Target, 60S ribosomal protein L27 from Mesangiospermae: MVKFLKQNKAVVVLQGRFAGRKAVIVRSFDDGTRDRPYGHCLVAGIAKYPKKVIRKDSAKKTAKKSRVKAFIKLVNYNHLMPTRYTLDVDLKDVVTVDALQSRDKKVTAAKETKARFEERFKTGKNRWFFTKLRF

Starting minibinder: PSEEERAKRIARIIVAAIRSMFEDAKETGDAEFGKENVEIFREFVSGERSERVKELTKEGQEYYFALLEKLREELSQ

Predicted structure:
Amino acid sequence: MVKFLKQNKAVVVLQGRFAGRKAVIVRSFDDGTRDRPYGHCLVAGIAKYPKKVIRKDSAKKTAKKSRVKAFIKLVNYNHLMPTRYTLDVDLKDVVTVDALQSRDKKVTAAKETKARFEERFKTGKNRWFFTKLRF
Amino acid sequence: PSEEERAKRIARIIVAAIRSMFEDAKETGDAEFGKENVEIFREFVSGERSERVKELTKEGQEYYFALLEKLREELSQ
Repeated sequence: MVKFLKQNKAVVVLQGRFAGRKAVIVRSFDDGTRDRPYGHCLVAGIAKYPKKVIRKDSAKKTAKKSRVKAFIKLVNYNHLMPTRYTLDVDLKDVVTVDALQSRDKKVTAAKETKARFEERFKTGKNRWFFTKLRF
Repeated sequence: PSEEERAKRIARIIVAAIRSMFEDAKETGDAEFGKENVEIFREFVSGERSERVKELTKEGQEYYFALLEKLREELSQ
């Protein structure tokens, strides 16, 4: 299990507000921390998924459909399902445990994460990650 | 939601994720899906040893295994 919960691995959240949502691991805490003495991950995930974009869509319509809303959270290993997918989006400098300490920092980190997810989605890469899971 | 309903929801999410990854691999012709995914999902497919499945209620585990059996039948076509 631990070997599949590494930085840049895509996971599915199993419980809580974001149950069923896809996220990427930014950092893993295999031995836990003082506040969380159990294996857990700092994840960045998709709160609102982008819509399918087609070739005939205008640039304006494509931009609107490409919008993503992100969330940032610390999640127990047991509430994550590992996947085969890797999402190589550089989030380490933006998504940190410190960013979760206040609402202002969290909003800033989520805004930057949103921008990077939108940039990645527009490349057409990682289609599975950006597709809403139906369950 | 009851503990049973929550457990069933978790089971549905796990099975849906597995299904979506197999369907994606089929659509893209990804030949490496088998080796890497077998290792990752061995614990989920065995079920009884997975910590995530162990956290489910007895009813949730039964529901999970029933969903997995349906998925195996769907994928064997």

All structures are computed, and each outcome comes from comparing predicted interfaces rather than from measurement.

## Step 1: Arg52→Glu

Arg52→Glu, in helix 3, brings no predicted gain or loss against the template (the best design so far, initially the starting sequence). The arginine touches target Met1, Leu14, Asn78 and Leu80 and hydrogen-bonds to the backbone of Tyr77 and Leu80. Glutamate keeps only Asn78 and adds a hydrogen bond to target His79, suggesting that the arginine's wider network is dispensable.

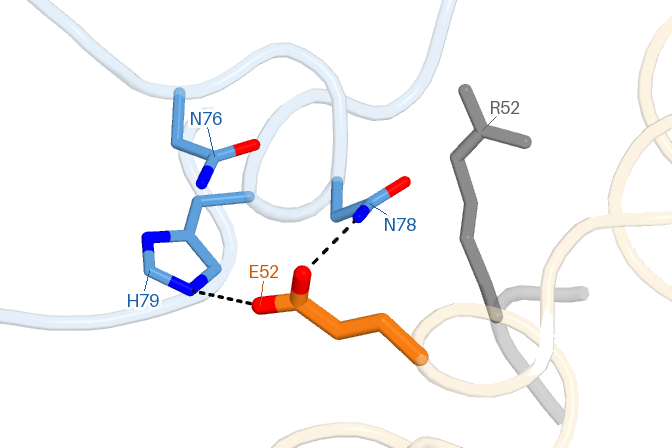
Arg52→Glu near target Asn78 and His79, with the old binder overlaid on the new pose, the old side chain gray, the new one orange and target residues blue. Throughout, dashed lines are the polar contacts of just the one model drawn; only those that persist from model to model count as bonds in the text.

## Step 2: Ala16→Leu/Asp24→Asn

The calculation is indifferent to Ala16→Leu/Asp24→Asn in helix 1. Leucine stays against target Phe135 and trades Leu133 for Arg134, while binder Arg9 loses its Phe135 contact. Asparagine preserves the hydrogen bond to target Tyr85 and the contact with Trp128, so neither appears to need a negative charge.

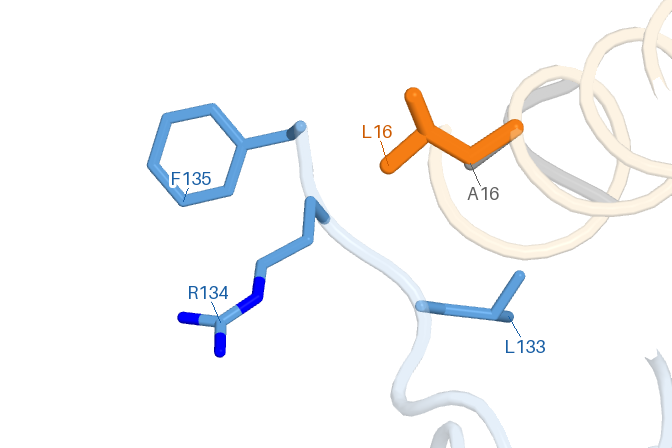
Ala16→Leu beside target Leu133, Arg134 and Phe135.

## Step 3: Ile13→Leu/Ile40→Asn

Ile13→Leu/Ile40→Asn gives a comparable predicted binder. In helix 1, leucine covers the same largely nonpolar patch of target Leu14, Ala19, Gly20 and Phe135, and adds Leu133. In helix 2, asparagine still meets target Phe4 and Arg84 despite its polarity. Retention of both sets of contacts may explain the tolerance.

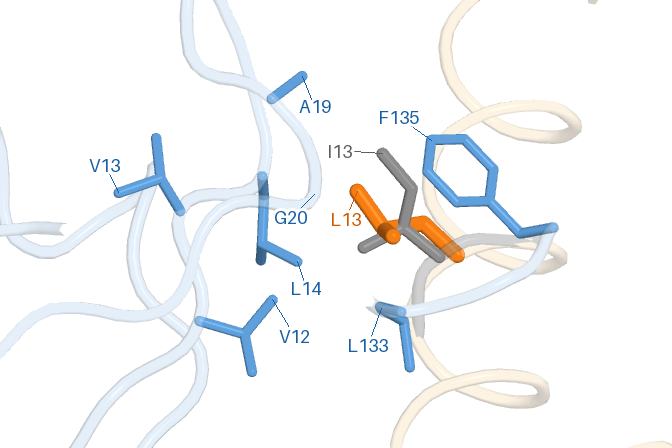
Ile13→Leu among target Leu14, Ala19, Gly20, Leu133 and Phe135.

## Step 4: Thr28→Gln/Glu55→Leu

Thr28→Gln/Glu55→Leu is neither favored nor disfavored by the calculation. Position 28, in helix 1, has no stable target contact with either residue. In helix 3, leucine cannot form the hydrogen bond from Glu55 to target Asn78, which seems to contribute little.

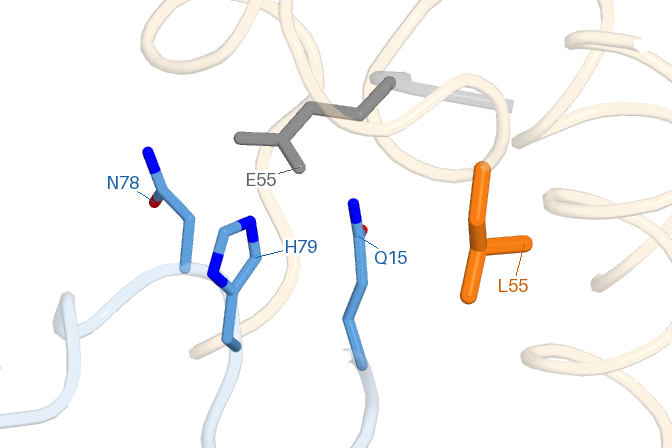
Glu55→Leu with target Gln15, Asn78 and His79.

## Step 5: Arg52→Asp

With Arg52→Asp, predicted binding is essentially unchanged. The short aspartate touches only target Asn78 and forfeits the arginine's bonds to the target backbone, while binder Arg6 gains a hydrogen bond to target Gln15. As with glutamate, reversing the charge has no evident cost.

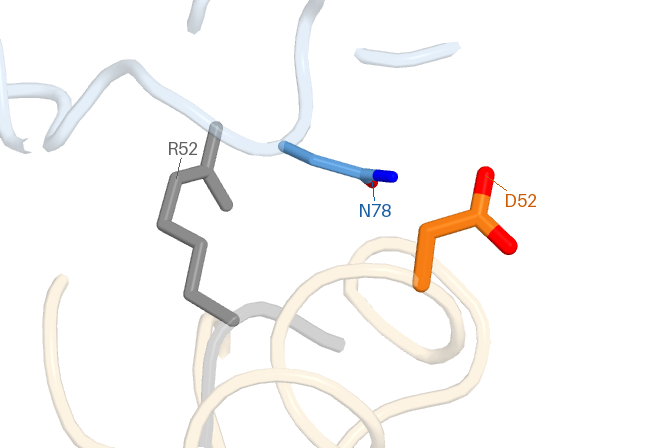
Arg52→Asp beside target Asn78, with the old binder overlaid on the new pose.

## Step 6: Ile10→Leu/Phe33→Pro

No predicted gain or loss follows from Ile10→Leu/Phe33→Pro. Leucine, in helix 1, keeps target Leu14 but loses Gln15. Proline, in helix 2, only grazes target Arg84, against which the phenylalanine rests. Proline also tends to disturb helices, and the contacts do not explain why the pair is tolerated.

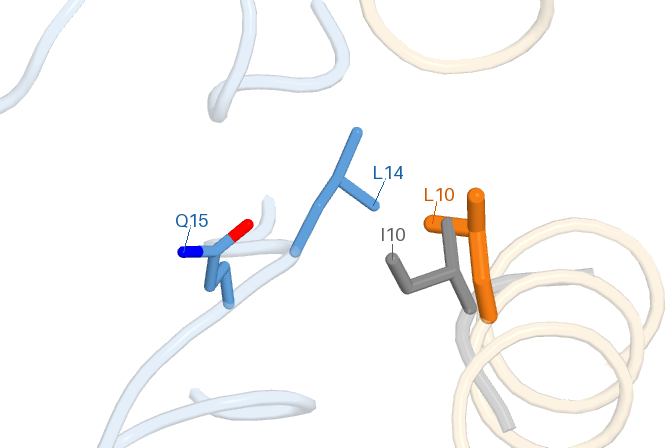
Ile10→Leu next to target Leu14 and Gln15.

## Step 7: Glu43→Asn

Glu43→Asn is neutral in the calculation. Neither side chain at this helix 2 position engages the target consistently, which probably explains why removing the charge matters little.

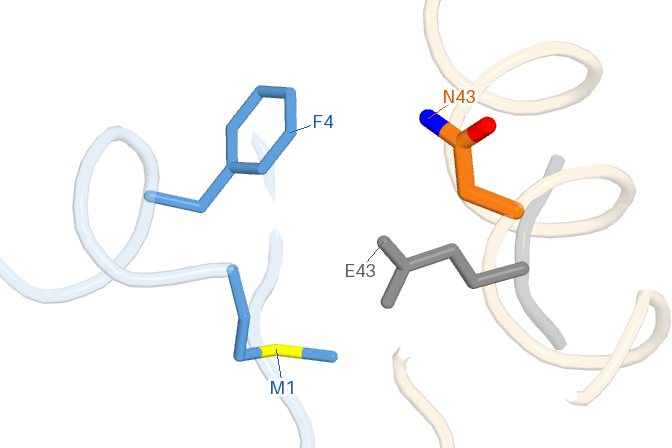
Glu43→Asn with target Met1 and Phe4.

## Step 8: Phe44→Leu/Glu51→Asp

The Phe44→Leu/Glu51→Asp variant is neither a better nor a poorer predicted binder. The helix 2 phenylalanine lies against target Met81 and Pro82, whereas leucine scarcely reaches Met81. In helix 3, aspartate loses a marginal contact with target Asn78. The contacts thin out, so they do not account for the level result.

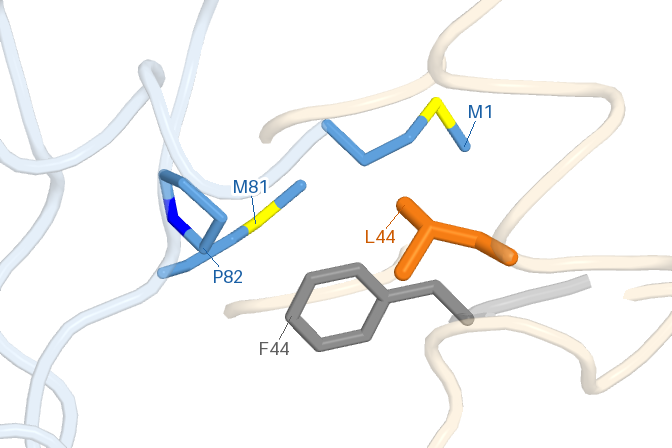
Phe44→Leu near target Met1, Met81 and Pro82.

## Step 9: Ile14→Ala/Glu55→Tyr

Ile14→Ala/Glu55→Tyr leaves predicted binding about level, and the starting design remains the template. Shortening the helix 1 isoleucine removes its contact with target Leu14 and most of that with Met81. Tyrosine exchanges the hydrogen bond to target Asn78 for a glancing contact with Gln15. Neither original side chain appears essential.

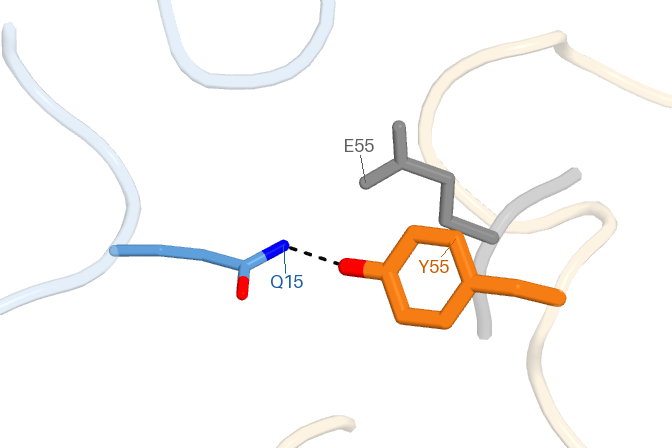
Glu55→Tyr near target Gln15, with the old binder overlaid on the new pose.

## Step 10: Met21→Val/Asp24→His

Met21→Val/Asp24→His, in helix 1, is favored by the calculation and becomes the template. Valine retains the methionine's contacts with target Tyr85 and Trp128 but not Thr83. Histidine gives up the aspartate's hydrogen bond to target Tyr85 and lies against Tyr85, Arg127 and Trp128. Its ring may suit this aromatic surface better than a carboxylate does, although the effects of the two edits cannot be separated.

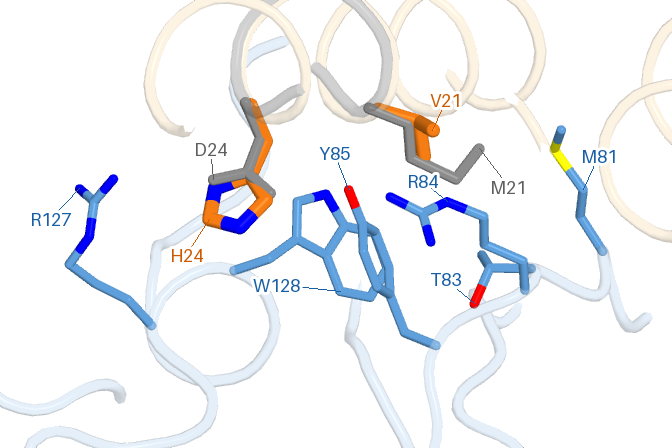
Met21→Val/Asp24→His facing target Thr83, Tyr85, Arg127 and Trp128.

## Step 11: Gln61→Phe

Gln61→Phe produces a large predicted gain and is carried into the template. Neither residue at this helix 3 position makes a stable target contact. Elsewhere, binder Arg19 gains a hydrogen bond to the backbone of target Arg134, binder His24 gains one to target Tyr85, and binder Glu36 forms a salt bridge with target Arg84. Binder Ile10 and Ile14 lose target Leu14, and binder Ala16 loses target Leu133. The effect is presumably indirect, perhaps through altered packing among the binder's helices.

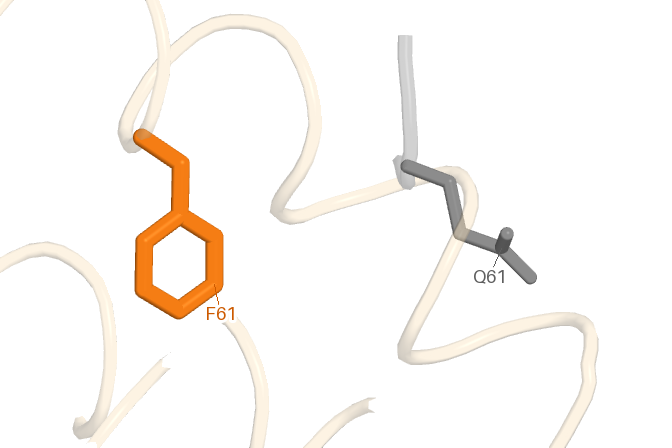
Gln61→Phe, with the old binder overlaid on the new pose and no target residue close enough to draw.

## Step 12: Glu48→His

Glu48→His yields a predicted binder on a par with the new template. This loop glutamate only brushes target Asn78, and histidine makes no lasting contact, so little seems to be at stake.

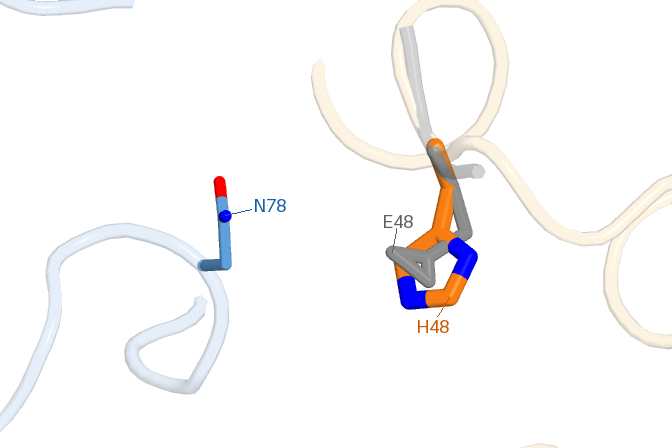
Glu48→His with target Asn78.

## Step 13: Arg49→Tyr

For Arg49→Tyr, the calculation shows no preference. Both residues at this loop position hydrogen-bond to the backbone of target Asn78, which may be why they are interchangeable. Tyrosine also touches target Leu14 and bonds to Gln15, without apparent benefit.

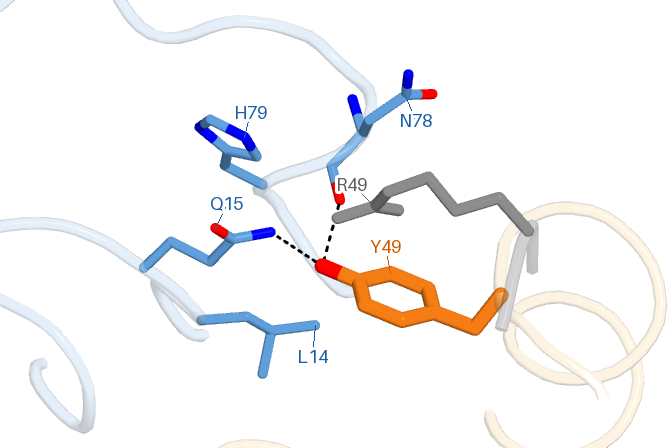
Arg49→Tyr among target Leu14, Gln15, Asn78 and His79.

## Step 14: Ala16→Gly

Ala16→Gly makes no appreciable difference to predicted binding. The alanine methyl group rests on target Phe135, whereas glycine only skims Leu133, Arg134 and Phe135. That small nonpolar contact appears expendable.

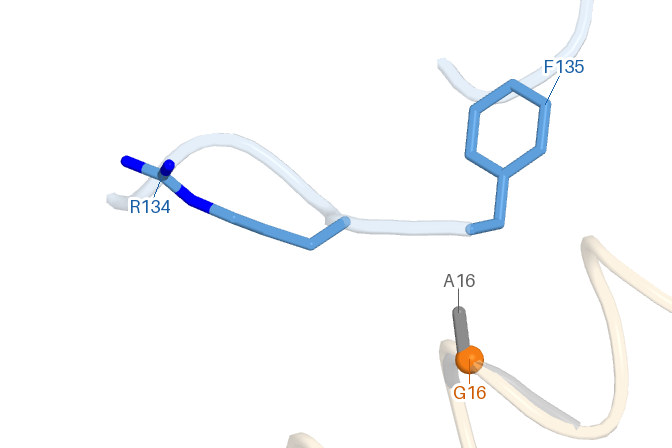
Ala16→Gly beside target Arg134 and Phe135.

## Step 15: Ala16→Asn/Asn37→Glu

Ala16→Asn/Asn37→Glu is disfavored by the calculation and is not retained. Binder Asn16 keeps target Phe135 and adds a hydrogen bond to the Arg134 backbone. In helix 2, Glu37 preserves the bond to the backbone of target Arg84 and the contacts with Arg84 and Tyr85, and adds Thr83. These added contacts do not explain the loss. Partial burial of polar or charged groups may be costly, but neither edit can be singled out.

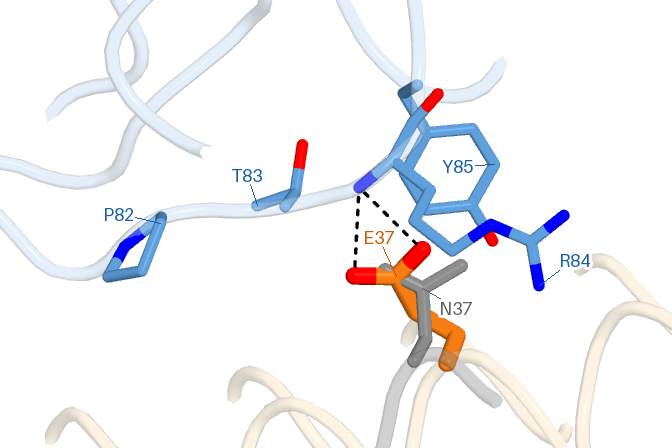
Asn37→Glu alongside target Pro82, Thr83, Arg84 and Tyr85.

## Step 16: Ala17→Lys

Ala17→Lys, in helix 1, gives a far poorer predicted binder, and the template stands. Alanine lightly touches target Met81 and Leu133, while lysine extends among Val12, Met81, Trp128 and Leu133. A long, charged side chain probably fits badly in this hydrophobic site. Binder Arg19 also comes close to target Arg134, which may add repulsion between positive charges.

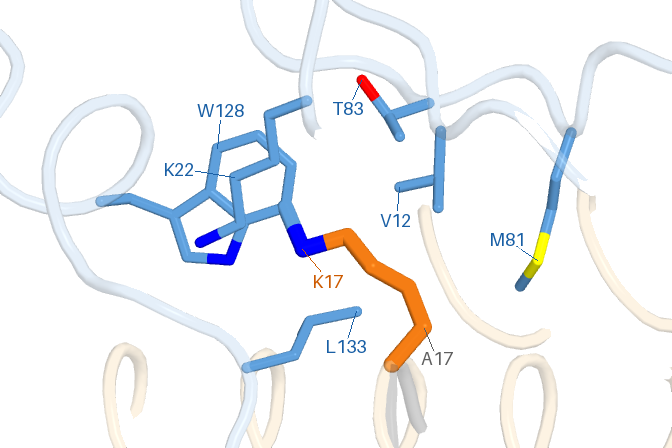
Ala17→Lys among target Val12, Lys22, Met81, Trp128 and Leu133.

## Step 17: Ile40→Leu

Ile40→Leu registers as neither a predicted gain nor a loss. Leucine keeps target Phe4 and Pro82 and replaces Arg84 with Met1 and Thr83. Together with the earlier asparagine variant, this suggests a permissive position.

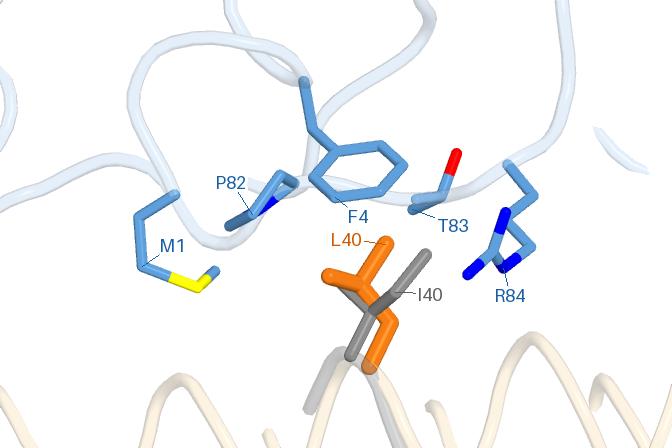
Ile40→Leu near target Met1, Phe4, Pro82, Thr83 and Arg84.

## Final design and target preferences

The best design carries Met21→Val/Asp24→His/Gln61→Phe. It is a far better predicted binder than the start, and its interface is modelled with confidence.

Final sequence: PSEEERAKRIARIIVAAIRSVFEHAKETGDAEFGKENVEIFREFVSGERSERVKELTKEGFEYYFALLEKLREELSQ

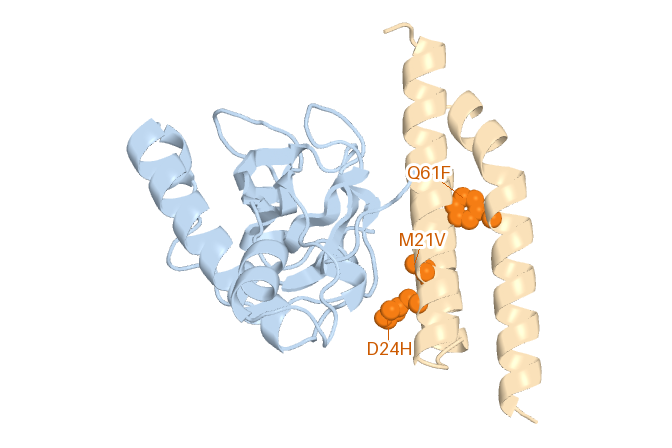
The final complex, with the target pale blue, the binder pale orange and side chains that differ from the start as orange spheres.

The predictions favor an interface carried by helices 1 and 2. Nonpolar side chains cover its hydrophobic part: binder Ile13 meets target Leu14, Ala19, Gly20 and Phe135, and binder Ile14, Phe41 and Phe44 gather around target Met81. Binder Phe33, Glu36 and Asn37 engage target Arg84 through packing, a salt bridge and a backbone hydrogen bond, respectively. Binder Ser20 bonds to target Trp128, binder Glu27 pairs with target Arg127, and binder Arg19 and Arg49 bond to the target backbone. Several of these positions are never edited, so their importance is inferred from the structure alone.

The predicted gains come with valine at 21 together with histidine at 24, near target Tyr85 and Trp128, and with phenylalanine at 61, outside the interface. Positions 13 and 40 accept leucine, and positions 49, 52 and 55 tolerate quite different chemistry in the templates tested. The calculation favors keeping the small, nonpolar alanine at 17 and avoiding lysine there, and it disfavors combining Asn16 with Glu37. Both disfavored variants add contacts, so a side chain's fit to its surroundings seems a better guide than how much of the target it touches.